User: This site on an HPr family phosphocarrier protein from Atopobiaceae sets greasy helical side chains beside a histidine and an arginine. How can a nanobody suit both kinds of chemistry at once?

Target: MYSETVTVVNPAGLHARPAALLATKANEYGCAVRIKNVTKGGDAKDAKSMIAVMTAQVSLGNEVEVSAEGDAERRAVEALVAFIASGCGE

Starting nanobody: QVQLVESGGGLVQSGDSLRLSCTASGRAVRIDFVGWYRQAPGKRRELVALILNNGRTLYADSVKGRFTISRDNTKDTVYLQMNSLKPEDTAVYYCNALLTETFEEYWGKGTQVTVSS

In silico complex, binder last:
């Protein structure tokens, strides 16, 4: 298992559009991928599910922990962390 | 092209109810996700409730049991029933819609909800 933290920069947080884009990118990887709102707490959510990501209620400036377990876990985490840091395609 | 119009906001007292409406106009298209967000003065915009095309719903913890989101597919309208309102619910409420195939996103202009104690 590999994990990193990153700060969300989207003005409306991980709302519908960035959550959908994040889930799409996470689905490019075969390993398990999860996201946890470290700032607000709670359980890690399936990063491959737009709905699960939205249940983490991530706001602008929140820190999230991206974790992955399985084949290419480090590459998956590094790619998703970079994607989140850049605003999830926004 | 597509416009989201919110209505139903206003000034009410603690414990009152309000029903917000969000109507899509400009084209007849299936919108995969419709959600309500709110923004109080000095705070970040936050998710309140979400409804999917298939009727599945999601609520923020702060509103569970008090708010109900529903959809009238015949009118392209989504409702937010807000019961047992608290001063903490005071905010501008925004309707948001997403077409997941194209990632086209639309926001309404917002409707003010003010709850006095």

Model: Comparing variants offers some answers, though every structure and outcome here is computed rather than measured. Each round mutates the best nanobody so far, called the reference, and only improvements carry forward. Numbering runs sequentially along each chain, not by an antibody scheme.

User: What happens with F103Q, in CDR3?

Model: Predicted affinity falls sharply. F103 rests against target A20 and L21 while its backbone hydrogen-bonds to target R17. With glutamine, the nanobody has no reliable placement, perhaps because a polar amide suits that nonpolar patch poorly.

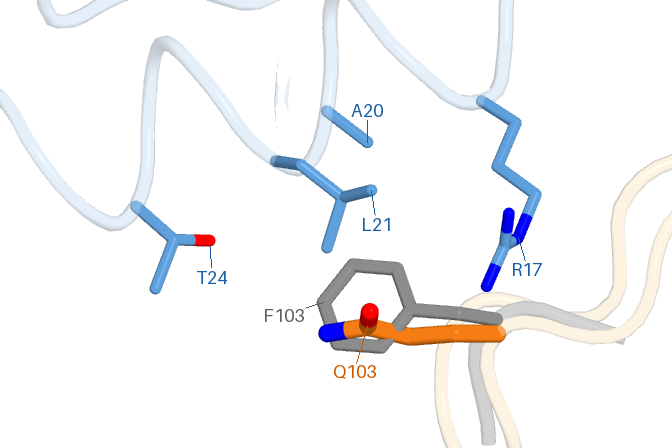
F103Q overlaid on the reference pose, with the old side chain gray, the new one orange and target R17, A20 and L21 blue. These views use one predicted model apiece and draw its polar contacts as dashes; the description keeps to bonds found in a majority of the models.

User: And E105H, in the same loop?

Model: It comes out far behind in the prediction. E105 hydrogen-bonds to target H15 and lies against R17, though near the target's like-charged E90. Histidine leaves the docking uncertain, suggesting that the carboxylate is worth more than any repulsion it causes.

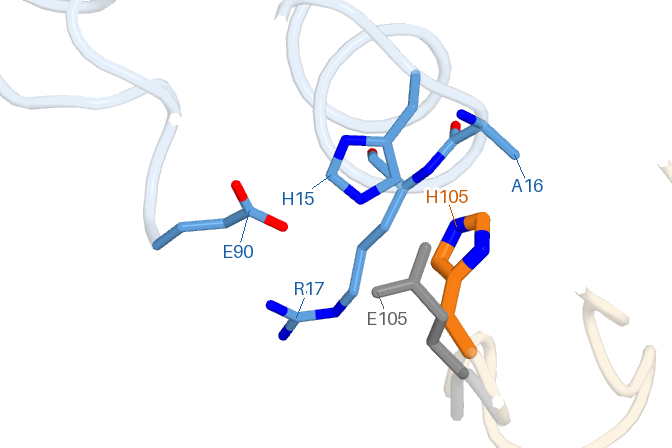
E105H on the reference pose, near target H15, R17 and E90.

User: What does L58T do in CDR2?

Model: Predicted affinity is about level, so leucine stays. The shorter threonine only grazes target T55, which leucine leans on, while binder E105 gains a hydrogen bond to the backbone of target R17. The two changes may offset each other.

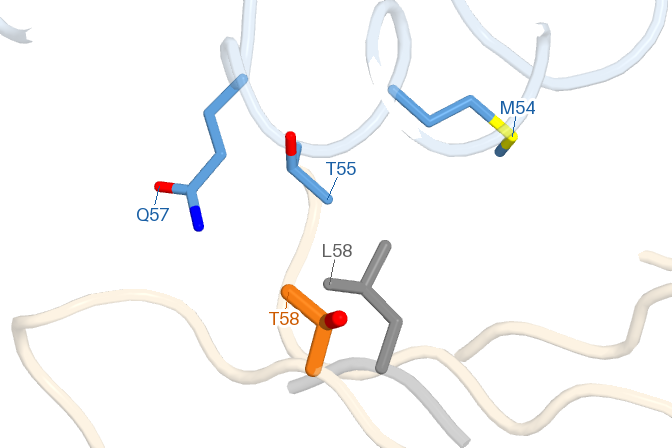
L58T beside target M54, T55 and Q57.

User: How about L52Y, also in CDR2?

Model: It roughly ties in silico and is not kept. Both side chains sit against target I51, so there seems to be room for a ring but no reward for it.

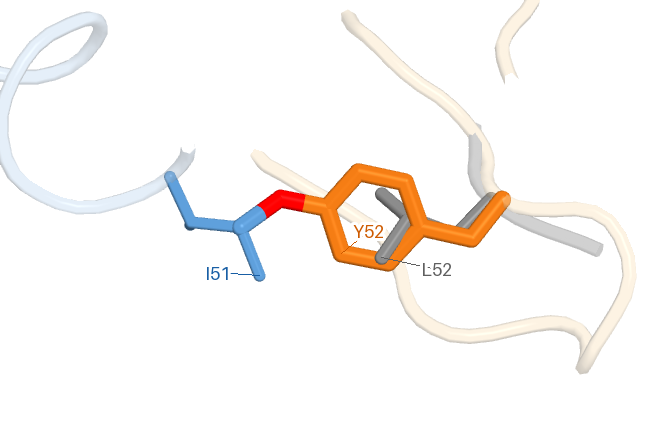
L52Y beside target I51.

User: How does N96I fare, at the base of CDR3?

Model: Predicted affinity decreases. N96 only brushes target A16, yet the isoleucine variant cannot be placed with confidence. So light a contact does not explain the loss.

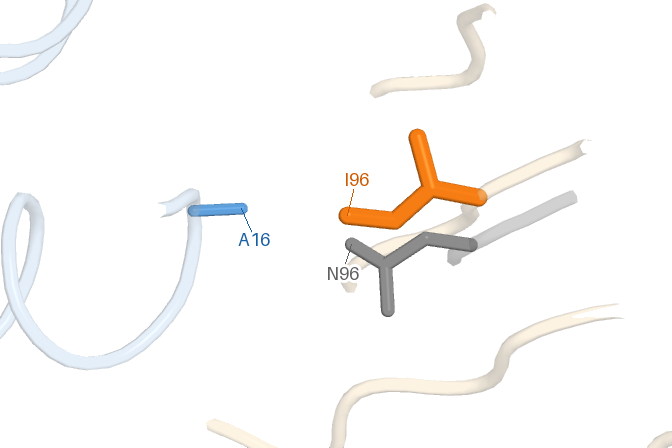
N96I near target A16.

User: What about F33L, in CDR1?

Model: Predicted affinity rises, and this variant becomes the reference. Phenylalanine contacts target M50 and I51, whereas leucine contacts A16 and M50. A smaller side chain that is still hydrophobic may settle more easily between these helical residues.

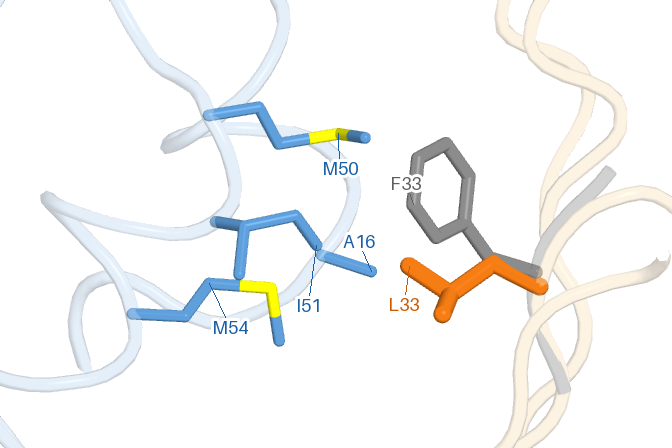
F33L among target A16, M50, I51 and M54.

User: And L98N, in CDR3?

Model: It underperforms badly in silico. L98 nestles against target A16 and R17, and asparagine yields no dependable complex. Although similar in size, the amide probably cannot replace leucine's nonpolar contact and is costly to strip of water.

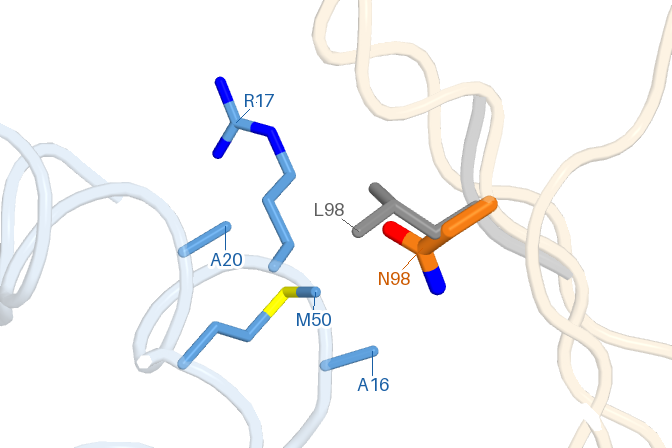
L98N on the reference pose, near target A16, R17 and M50.

User: What comes of L58Q?

Model: There is a large decrease in predicted affinity. Leucine's contact with target T55 gives way to an uncertain binding mode. Since threonine is tolerated, polarity alone is an unlikely cause, and glutamine's length and flexibility may matter.

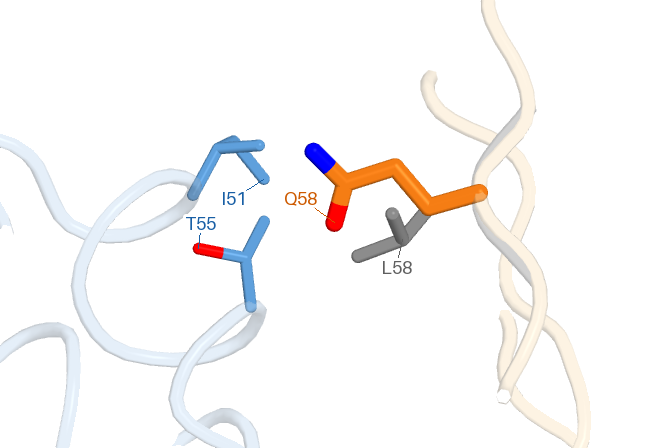
L58Q on the reference pose, near target I51 and T55.

User: How does the round with L50R, in CDR2, go?

Model: Predicted affinity falls steeply. Binder L50 meets target M54 in a hydrophobic pairing, and with arginine no convincing arrangement emerges. Burying a long, charged side chain against methionine is plausibly the problem.

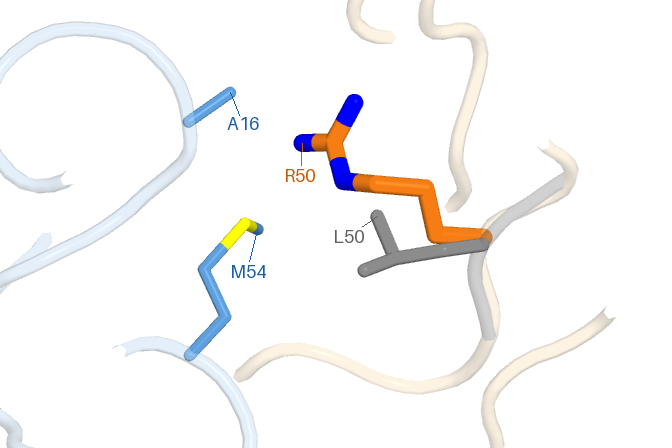
L50R on the reference pose, near target A16 and M54.

User: What about F103L?

Model: The prediction is essentially unchanged, so the reference keeps phenylalanine. Leucine retains the backbone hydrogen bond to target R17 and the contact with L21, losing that with A20. An aromatic ring appears unnecessary here.

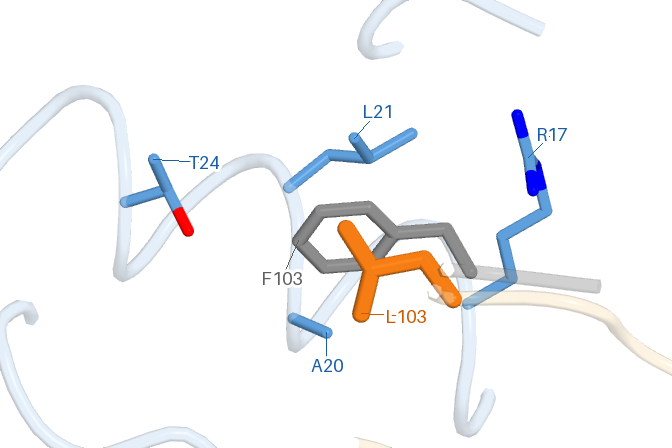
F103L beside target R17, A20 and L21.

User: And R56G, in CDR2?

Model: This one lands far behind in the prediction. R56 makes only glancing contact with target I51, which hardly explains why the glycine variant lacks a settled position. Glycine might loosen the loop, but that is conjecture.

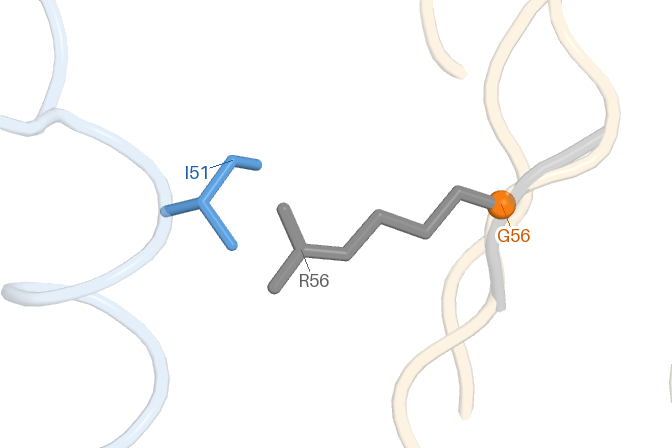
R56G on the reference pose, near target I51.

User: What does L50K do?

Model: Predicted affinity decreases greatly. Lysine replaces the leucine that covers target M54, and the docking becomes unreliable. Together with the arginine result, this suggests that the patch tolerates positive charge poorly.

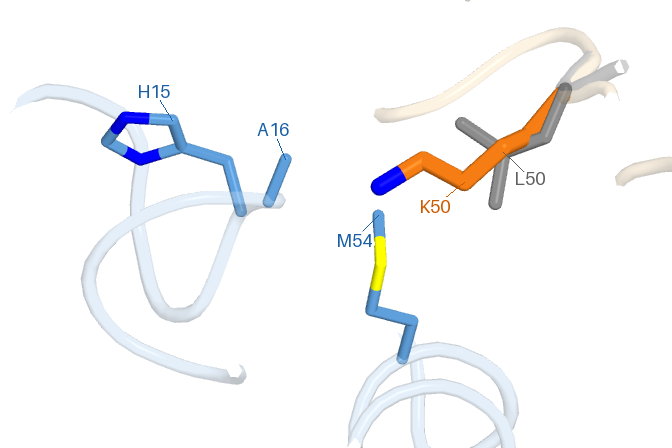
L50K on the reference pose, near target H15, A16 and M54.

User: How about N96M?

Model: In silico, it underperforms by a wide margin. N96 lightly touches target H15 and A16 in this reference, and methionine gives no trustworthy fit. Both hydrophobic replacements lose ground, so asparagine's compactness or polarity may be needed.

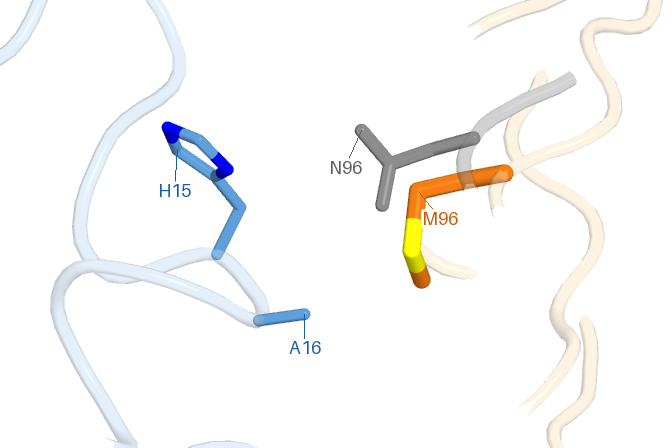
N96M near target H15 and A16.

User: What happens with L58H?

Model: It comes out ahead in the prediction and joins F33L in the reference. Histidine lies against target T55, as leucine does. Elsewhere, binder L33 gains contact with target I51, and binder R45 loses target A12. A flat ring may fit here better than threonine or glutamine, though the contacts do not settle why.

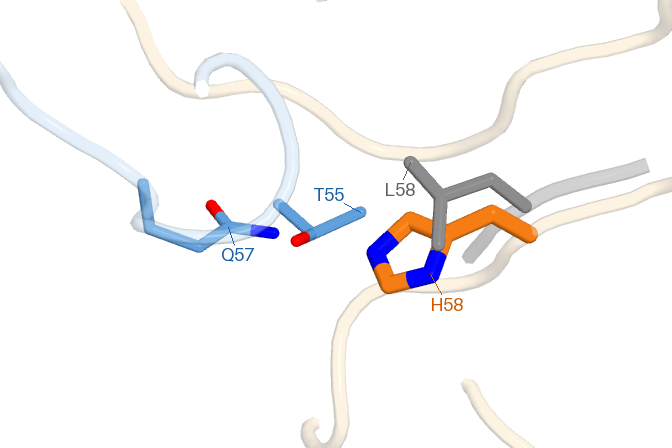
L58H beside target T55 and Q57.

User: And F103T?

Model: Predicted affinity falls a long way. Without the ring against target A20 and L21, the nanobody finds no clear orientation. Threonine, like glutamine, is probably too polar for this spot.

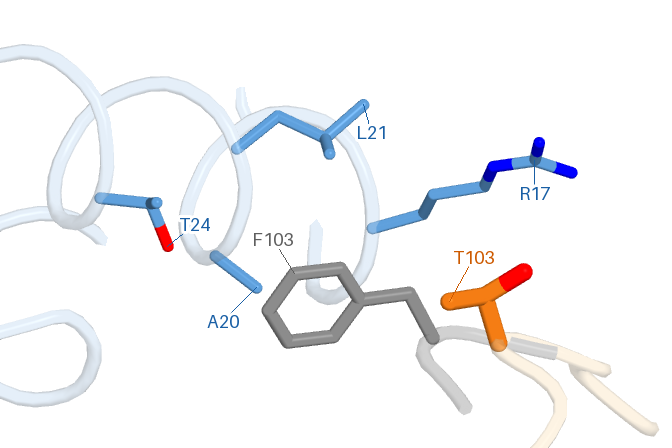
F103T near target R17, A20 and L21.

User: How does E105Q fare?

Model: It trails the reference by far in the prediction. E105 now hydrogen-bonds to target H15 and the backbone of R17. Glutamine has nearly the same shape yet leaves the complex in doubt, which points to the negative charge as important.

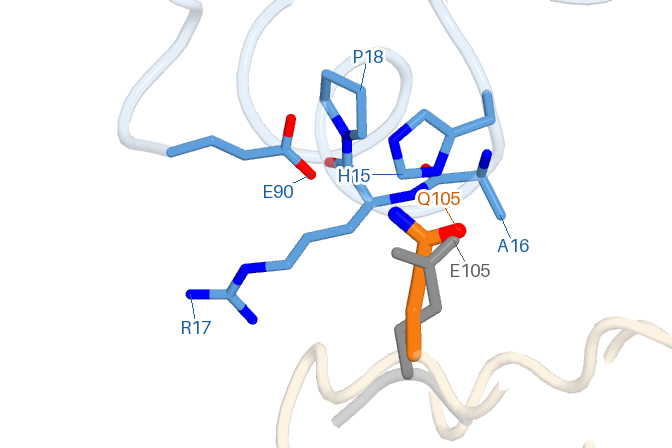
E105Q on the reference pose, near target H15, A16, R17 and E90.

User: What does F103L do now that the nanobody carries H58?

Model: Predicted affinity increases, and the mutation is carried forward. L103 keeps its backbone hydrogen bond to target R17 but gives up the packing against A20 and L21, while binder R45 regains target A12. These contacts do not clearly account for the gain. The same mutation is neutral alongside binder L58, so its effect seems to depend on the background.

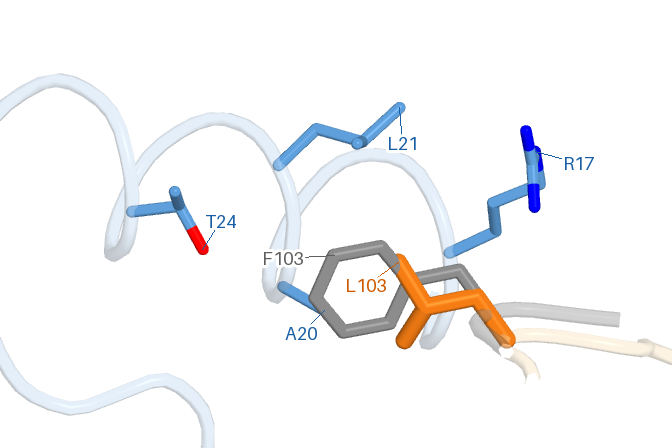
F103L with target R17, A20, L21 and T24.

User: What about E105D?

Model: It underperforms in silico. In this reference, glutamate hydrogen-bonds to target H15 and the backbones of A16 and R17. Aspartate stays against R17 and near target E90 but loses those bonds, and binder R45 leaves target A12. The shorter side chain apparently has the charge without the reach.

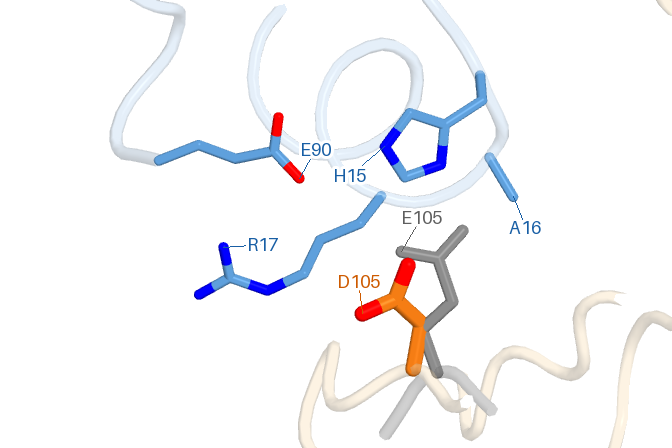
E105D beside target H15, A16, R17 and E90.

User: And H58T?

Model: Predicted affinity falls, so histidine stays. Its close contact with target T55 becomes a faint touch on I51 and T55. Binder L47 picks up target M54, but binder R45 loses target A12, and E105 loses its bond to the backbone of target A16. Threonine may be too small to seat the nanobody as histidine does.

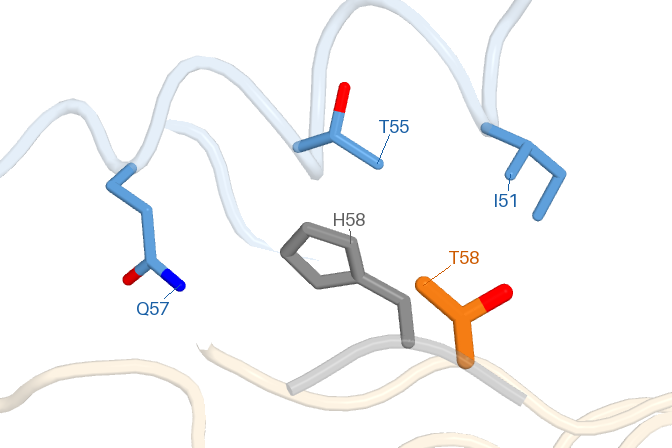
H58T near target I51, T55 and Q57.

User: Which design ranks highest overall?

Model: The one combining F33L, L58H and F103L, which comes out far ahead of the start in the prediction and has a confidently modelled interface.

Its sequence: QVQLVESGGGLVQSGDSLRLSCTASGRAVRIDLVGWYRQAPGKRRELVALILNNGRTHYADSVKGRFTISRDNTKDTVYLQMNSLKPEDTAVYYCNALLTETLEEYWGKGTQVTVSS

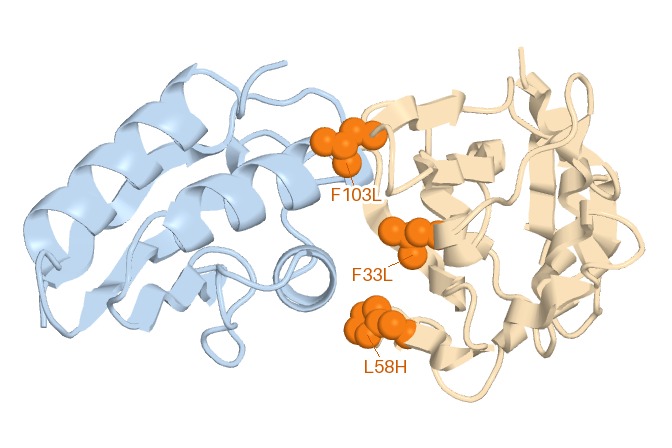
The final complex, with the target pale blue, the nanobody pale orange and the side chains changed by F33L, L58H and F103L as orange spheres.

User: So what does this target want from a binder?

Model: The predictions favor hydrophobic cover for the target's helices. Binder L33, L50 and L52 share the patch formed by target M50, I51 and M54, while binder L98 spans target A16, R17 and M50. From the framework, Y37 and W107 meet target H15, R44 meets target S59 and L60, and R45 meets target A12.

For the polar part, they favor glutamate at binder position 105, with both the charge and the length to bond to target H15 and the neighboring backbone. Histidine does best at binder position 58, against target T55. Position 103 prefers a nonpolar side chain, with leucine ahead once H58 is present.

On the nanobody, they argue against positive charge at 50, polar replacements at 98 or 103, glutamine at 58, and a shorter or uncharged residue at 105. They also favor keeping N96 and R56, since even a residue that scarcely meets the target can be costly to replace.